Antibody side chains against the fosfomycin resistance protein FosX

An arginine on a strand of FosX, the fosfomycin resistance protein that is our target, stands out among the acidic residues around it. The site also takes in part of a helix and nearby loops. Nothing here is measured: the structures and the binding outcomes are all computed predictions.

Target sequence: MIEGLSHMTFIVRDLERMTRILEGVFDAREVYASDTEQFSLSREKFFLIGDIWVAIMQGEKLAERSYNHIAFKIDDADFDRYAERVGKLGLDMRPPRPRVEGEGRSIYFYDDDNHMFELHTGTLTERLARKAKGLEAAQ

Starting antibody Fv: VH: QVQLQESGPGLVAPSQSLSITCTVSGFSLTSYNVNWVRQPPGKGLEWLGMIKRFDGADYNSALKSRLSISKDNSKSQVFLKMNSLHTDDTARYYCARQKNVRLDYWGQGTTVTVSS VL: DIVLTQSPASLSASVGETVTITCRASGNLLDLPAWYQQKQGKSPQLLVYYTKVLADGVPSRFSGSGSGTQYSLKINSLQPDDFGSYYCQHDVQNPMTFGGGTKLEIK

Modelled complex:
Amino acid sequence: MIEGLSHMTFIVRDLERMTRILEGVFDAREVYASDTEQFSLSREKFFLIGDIWVAIMQGEKLAERSYNHIAFKIDDADFDRYAERVGKLGLDMRPPRPRVEGEGRSIYFYDDDNHMFELHTGTLTERLARKAKGLEAAQ
Amino acid sequence: QVQLQESGPGLVAPSQSLSITCTVSGFSLTSYNVNWVRQPPGKGLEWLGMIKRFDGADYNSALKSRLSISKDNSKSQVFLKMNSLHTDDTARYYCARQKNVRLDYWGQGTTVTVSS
Amino acid sequence: DIVLTQSPASLSASVGETVTITCRASGNLLDLPAWYQQKQGKSPQLLVYYTKVLADGVPSRFSGSGSGTQYSLKINSLQPDDFGSYYCQHDVQNPMTFGGGTKLEIK
Repeated sequence: MIEGLSHMTFIVRDLERMTRILEGVFDAREVYASDTEQFSLSREKFFLIGDIWVAIMQGEKLAERSYNHIAFKIDDADFDRYAERVGKLGLDMRPPRPRVEGEGRSIYFYDDDNHMFELHTGTLTERLARKAKGLEAAQ
Repeated sequence: QVQLQESGPGLVAPSQSLSITCTVSGFSLTSYNVNWVRQPPGKGLEWLGMIKRFDGADYNSALKSRLSISKDNSKSQVFLKMNSLHTDDTARYYCARQKNVRLDYWGQGTTVTVSS
Repeated sequence: DIVLTQSPASLSASVGETVTITCRASGNLLDLPAWYQQKQGKSPQLLVYYTKVLADGVPSRFSGSGSGTQYSLKINSLQPDDFGSYYCQHDVQNPMTFGGGTKLEIK
């Protein structure tokens, strides 16, 4: 049986720049760095974002952008604060989608390696309730 | 050679403010977080807060209203300020370098006594 | 906050004995805790990190173990230099916390 998410890995060209992004946007906590620990032959770092293990490894950036992304949940009251963090780091923040009642709001941005991230205020439960209302209205 | 050294006032009156300076050498404050930890006489260790390598500070929530942590990267100095002192704030105050999730180098500490 | 409860709070032992100090956490420490030794009148010093990795210069008679919410520090064949206080510590979330300490006294 799958027991949940173990970790996510992102390949980045500049480990220190990505460290600044993870710490500056997500309050990530660096728990391991291969350059200082001498436990690994690869250049990599591990972080905690909440209880989520996120790994970064040095390598080539994604060749092209896509809409594939990872979304982290935030409180709606914190939305403007997170948008400010993304802006201060000079990240490519995408235009917001049109707002839909009951769907929450999102901040989308790309890192320097063409990974898309989302900060999202809504929940799955809210989204499903909104979808159910839409189906009822359409008959 | 990694070193941290605290310098503080020694004796301070209640209700006044405490200022301690941690002077570091052998590493850059832009590469490592630095933490403040205190130890009342005969008691255990209490984390006060830390200054991040990329700036910004985190604080022990019980003390946050009275604490301020800052740094000057070019002088290799970290500053702890605590307002509205009580006699319970009598302790030895340490700064310590953080390597990932551990405190690998500690200063010798400086004793602050809060008394009339 | 993750609370770290150390046991025992104090312990008397003779040179040559083996002792074990425990640290129980109110939340998962992800095998990341560290242990510190503090000799009387001195600063704490890093002893063990990542549960069981010995810091540089720490003799092999020290060992750490555990997982999840329960961790231990074991000292084999106590030496006179081992007497002092021991603290476990985590930094898996804010705030960083320490155990209440274990004072290890001779005899």

Binder residues carry H: for the heavy chain or L: for the light chain, and target residues have no prefix. Numbering runs sequentially along each chain.

In the starting model, that arginine, R29, pairs with L:D91 and hydrogen-bonds to L:N94. From CDR-H2, H:K52 pairs with D27, H:R53 pairs with E23 and E30, and H:F54 lies against the helix. This design is the current lead until a mutant beats it, and each mutant is built from and compared with the current lead.

In the model, H:V101L, L:L30F, L:Y49N and L:V92A render the binder much less sticky toward the target. The CDR-H3 leucine still rests on V31, while the CDR-L1 phenylalanine trades L48 for D51. Framework L:Y49 and CDR-L3 L:V92 have only glancing contacts to give up. R29 loses its hydrogen bond with L:N94 and its packing with L:D91, so the damage may be indirect.

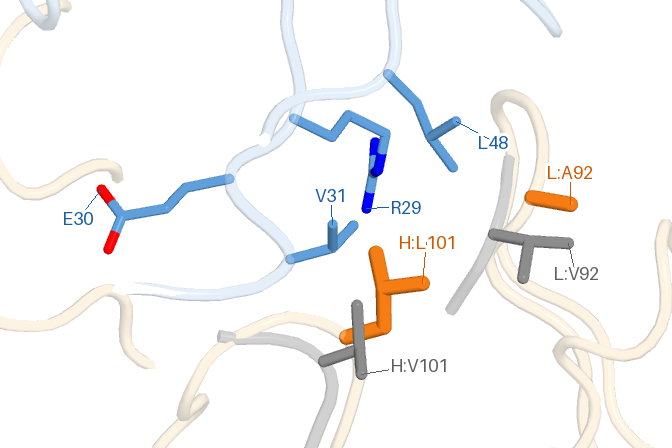
H:V101L and L:V92A near R29, V31 and L48, with old side chains gray, new ones orange and target residues blue. In every panel, a dashed line is a polar contact in that particular model; the discussion ignores those that don't recur across predictions.

We score H:R53S, H:F54L and L:D91T. Predicted verdict: a large loss. Serine gives up the salt bridges to E23 and E30, leucine covers T19 and R20 but misses E23, and threonine only grazes R29. H:K52 also parts from D27. Losing so many charge pairs is the likely cause.

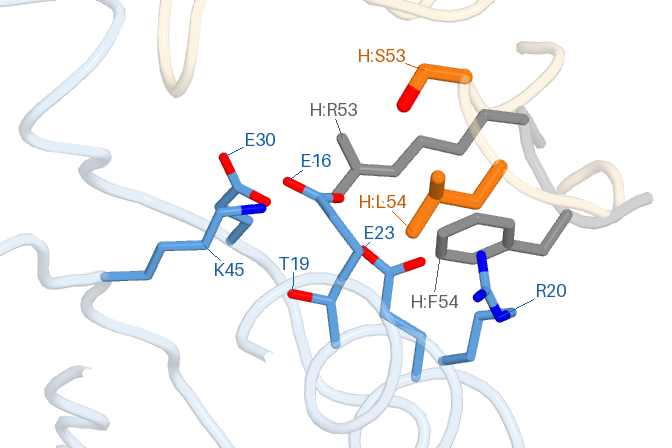
H:F54L and H:R53S near T19, R20, E23 and E30.

Note on H:R53P, H:F54P, H:V101E and L:Y49R: predicted binding goes far down. The model finds no reliable placement, so contacts cannot explain the result. Adjacent prolines may distort CDR-H2, besides removing its arginine and aromatic ring.

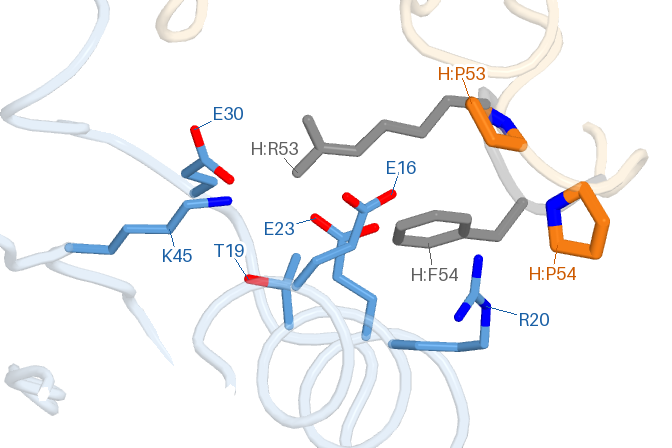
H:R53P and H:F54P laid onto the current lead's pose, near R20, E23 and E30.

As modelled, H:K52R, H:F54D, H:V101I and L:N94G leave the binder about as sticky as before. The D27 salt bridge and the ring's helix contacts disappear. Isoleucine keeps V31, however, and glycine hydrogen-bonds to R29 through its backbone. New light-chain packing on L48 and D51 may offset the losses. The starting design remains the current lead.

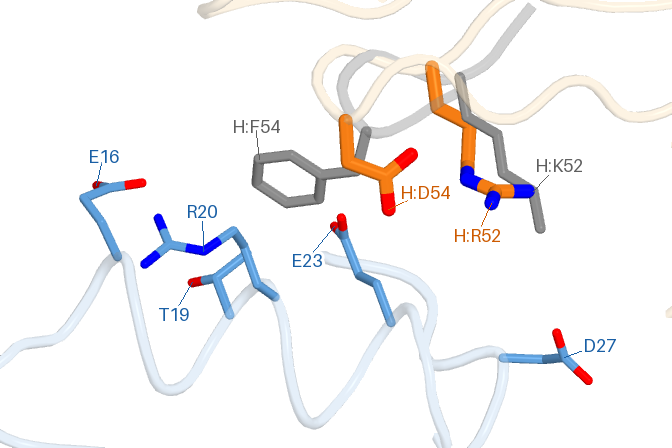
H:F54D and H:K52R near T19, R20, E23 and D27.

We score H:R102S, L:L32V, L:Y50M and L:V92G. Predicted verdict: a large loss. Serine drops the CDR-H3 salt bridge to E37. In CDR-L2, methionine touches V31 but lacks the tyrosine's hydrogen bonds to the V31 backbone and E37, and its packing on E37 and F39. The shorter L:V32 only brushes V31, and L:G92 remains peripheral. These losses probably add up.

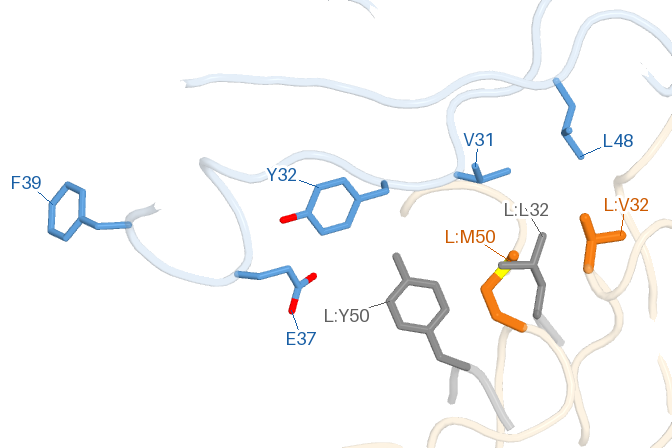
L:Y50M and L:L32V near V31, E37, F39 and L48.

Note on H:K52R, H:N100H and L:V53K: predicted binding goes up. In CDR-H3, histidine keeps the asparagine's contacts with V31 and Y32, extends to E30 and A33, and hydrogen-bonds to E30. A ring that both packs and donates a hydrogen bond plausibly suits this strand. H:R52 preserves the D27 salt bridge, though near the like-charged R85, and L:K53 makes no lasting contact. All three changes pass into the current lead.

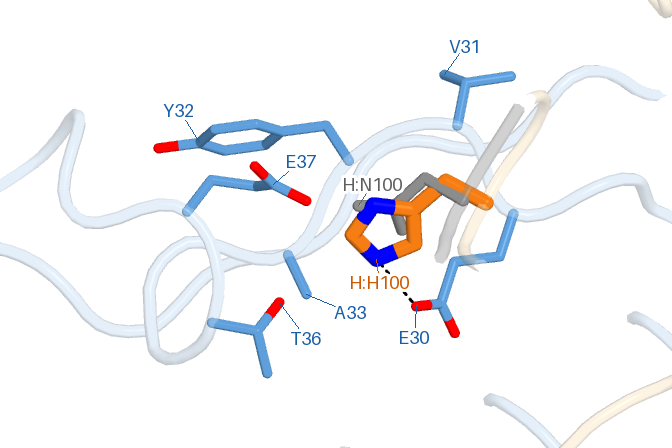
H:N100H near E30, V31, Y32 and A33.

In the model, H:N33H, H:R102Y, L:L30F and L:N94S render the binder stickier. The broader phenylalanine spans L48 and D51, where leucine meets only L48. H:H33 in CDR-H1 just brushes E23, L:S94 gives up the R29 hydrogen bond, and neither H:R102 in the current lead nor its replacement holds the target steadily. Elsewhere, H:R52 gains a hydrogen bond to the E23 backbone, and L:V92 settles on L48. Since L:L30F also appears in an earlier losing mutant, any benefit may depend on its neighbors. This mutant becomes the current lead.

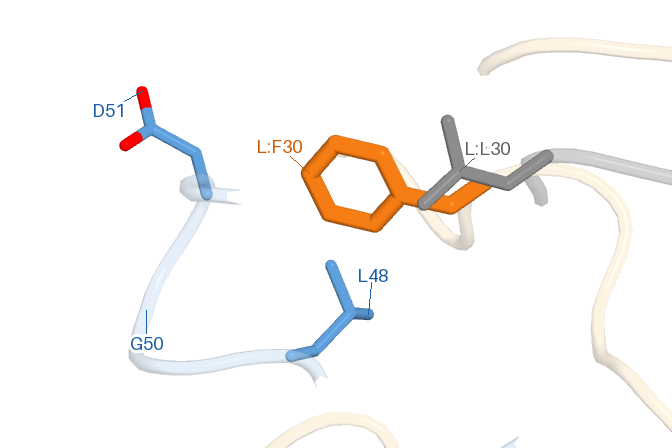
L:L30F near L48, G50 and D51.

We score H:H33S, H:F54D, H:H100S and L:F30L. Predicted verdict: a large loss. H:S100 keeps V31 but loses E30 and Y32, and aspartate hardly meets the helix, while L:L30 still covers L48 and D51. An earlier mutant tolerates H:F54D, which casts suspicion on the loss of H:H100 without proving it responsible.

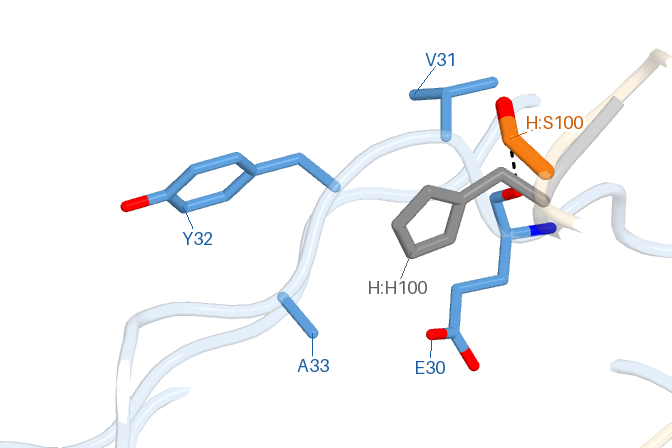
H:H100S near E30, V31 and Y32.

Note on H:R52Q, H:F54W and L:Y50L: predicted binding goes down. Glutamine loses the D27 salt bridge and the E23 backbone hydrogen bond, and leucine lets go of V31. Tryptophan stays on the helix, but H:R53 exchanges E23 and E30 for E16, perhaps displaced by its larger neighbor.

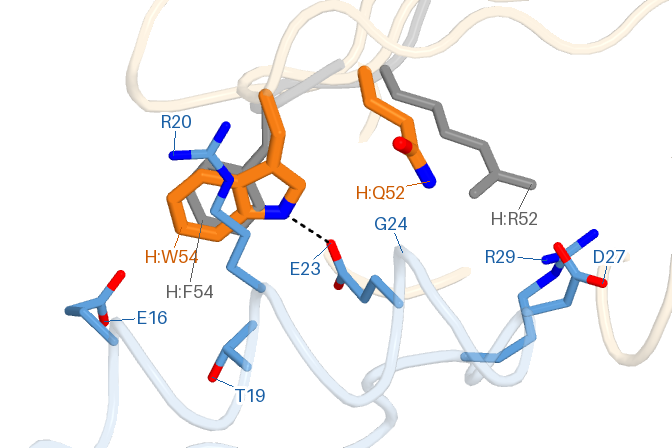
H:F54W and H:R52Q near E16, R20, E23 and D27.

By prediction, H:R53M, H:D58E, H:V101W and L:D91S make the binder far less sticky. No dependable complex emerges, so the reason is uncertain. Two charged partners of the target are removed, and tryptophan may be too bulky where valine rests against R29.

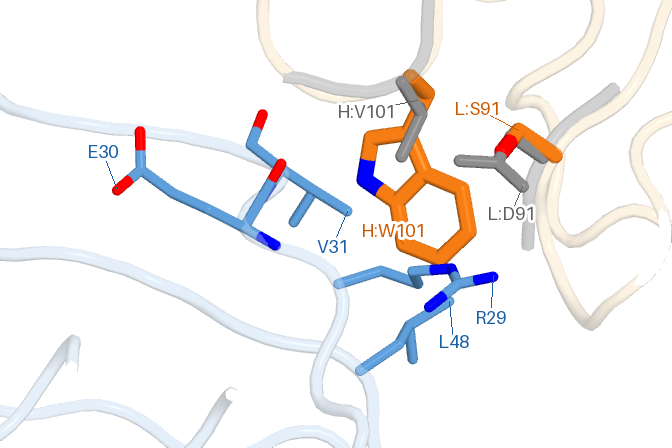
H:V101W and L:D91S laid onto the current lead's pose, near R29, E30 and V31.

We score H:R53Y, L:L32I, L:D91N and L:S94Q. Predicted verdict: a large loss. The binder shifts, and tyrosine meets R20 instead of the two glutamates. Asparagine, shaped like aspartate but uncharged, scarcely reaches R29. The other two changes preserve their contacts, which points to the missing salt bridges.

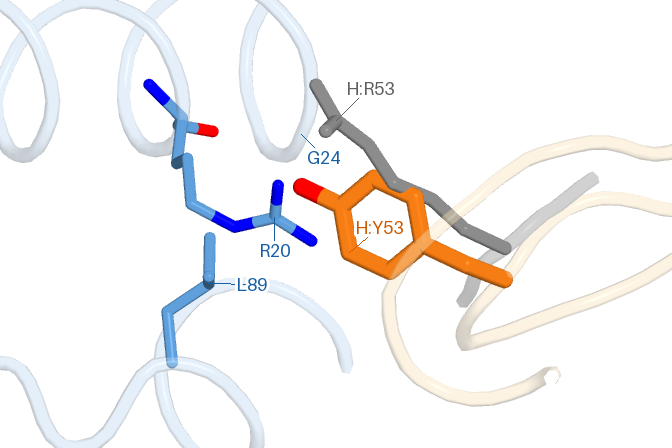
H:R53Y near R20, G24 and L89, with the current lead laid onto the mutant's pose.

Note on H:F54N, L:F30Y, L:Y50F and L:Q93I: predicted binding goes down. Asparagine keeps R20 and hydrogen-bonds to E23, but covers less of the helix. Without a hydroxyl, L:F50 loses the hydrogen bond to the V31 backbone. Either could explain the drop, since L:Y30 and L:I93 retain their predecessors' contacts.

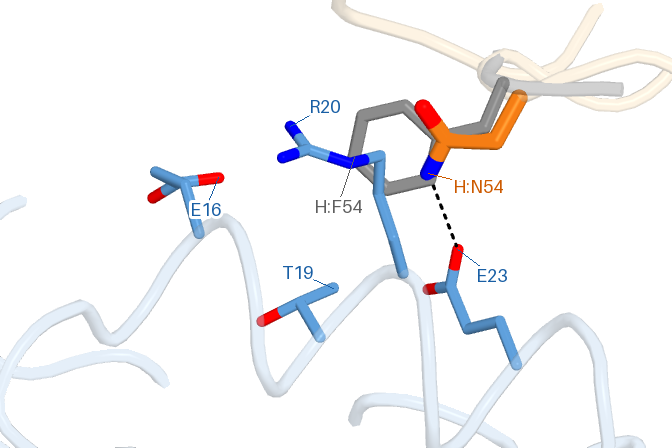
H:F54N near T19, R20 and E23.

As computed, H:H33S, H:D58Y, H:H100D and L:S94T render the binder much less sticky. Aspartate replaces the histidine's hydrogen bond and packing with a negative charge beside E30, and H:R52 loses D27. These costs apparently outweigh new hydrogen bonds from H:Y58 to D27 and the E23 backbone, and from L:T94 to R29.

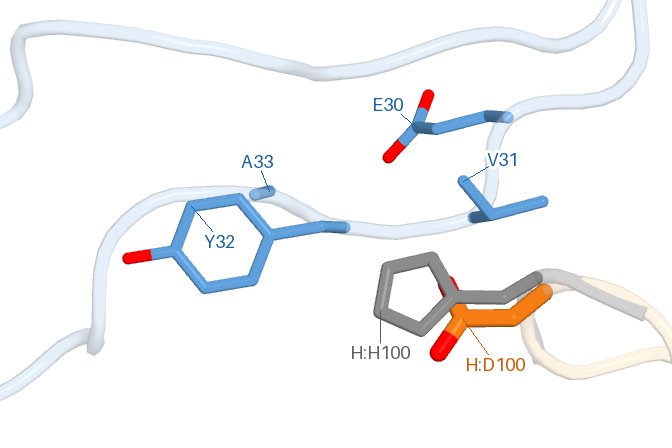
H:H100D near E30, V31 and Y32.

We score H:R52Q, H:V101N and L:D91E. Predicted verdict: a large loss. Glutamine only skims E23 and D27, and asparagine gives up the valine's packing on R29. Glutamate keeps the R29 salt bridge but loses the backbone hydrogen bond. H:D58 also pairs with R29, so matching that charge seems insufficient by itself.

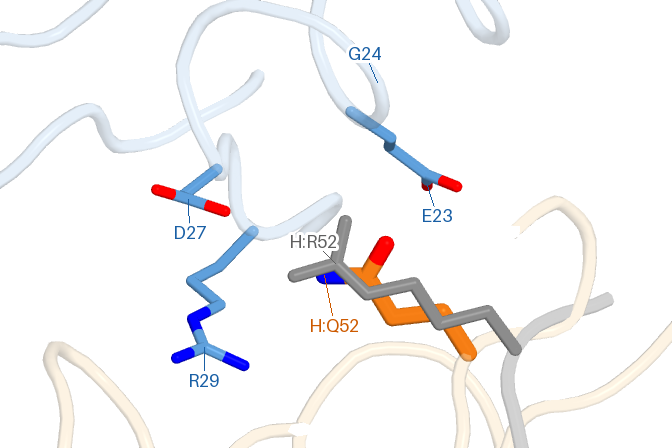
H:R52Q near E23, D27 and R29.

Note on H:R53H, L:F30I and L:S94K: predicted binding falls steeply. Histidine, shorter than arginine and mostly neutral, hydrogen-bonds to E23 but forms neither salt bridge, which is probably the main cost. Isoleucine keeps L48 and D51, while lysine pairs with D27 but approaches the positive R85.

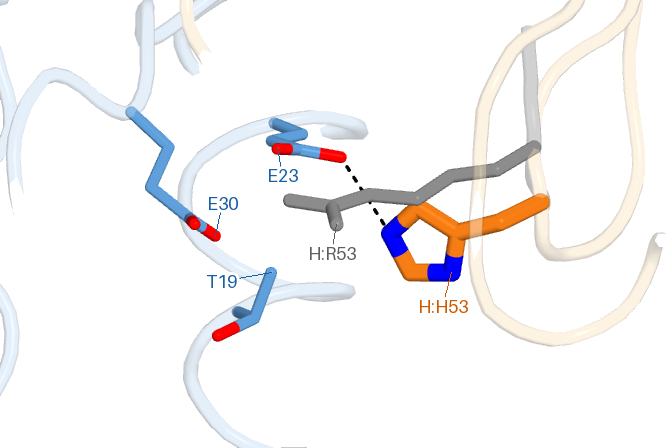
H:R53H near T19, E23 and E30.

The best design overall carries H:N33H, H:K52R, H:N100H, H:R102Y, L:L30F, L:V53K and L:N94S. It is predicted to bind far better than the start, and its interface is modelled with confidence.

Final sequence: VH: QVQLQESGPGLVAPSQSLSITCTVSGFSLTSYHVNWVRQPPGKGLEWLGMIRRFDGADYNSALKSRLSISKDNSKSQVFLKMNSLHTDDTARYYCARQKHVYLDYWGQGTTVTVSS VL: DIVLTQSPASLSASVGETVTITCRASGNLFDLPAWYQQKQGKSPQLLVYYTKKLADGVPSRFSGSGSGTQYSLKINSLQPDDFGSYYCQHDVQSPMTFGGGTKLEIK

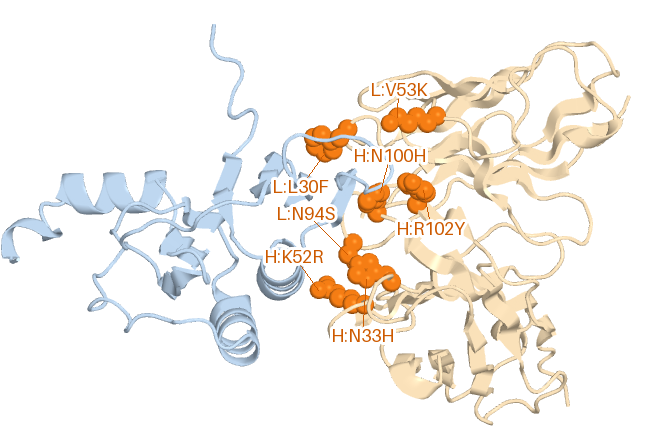
The whole final complex, with FosX pale blue, the binder pale orange and side chains that differ from the start as orange spheres.

What does FosX want from a binder? Every mutant combines changes, so each assignment is an inference. The predictions favor long positive side chains in CDR-H2, with H:R53 reaching E23 and E30 and H:R52 reaching D27, along with the negative L:D91 facing R29. On the strand, they favor the hydrogen-bonding ring of H:H100 at E30 and the hydroxyl of L:Y50 at the V31 backbone.

Nonpolar packing completes the modelled interface: H:V101 on R29, L:L32 on V31, L:F30 and L:V92 on L48, and H:F54 on the helix, although one mutant does without that ring at no clear cost. The predictions argue against neutralizing H:R53 or L:D91, placing an acid beside E30, removing the hydroxyl of L:Y50, or putting consecutive prolines into CDR-H2.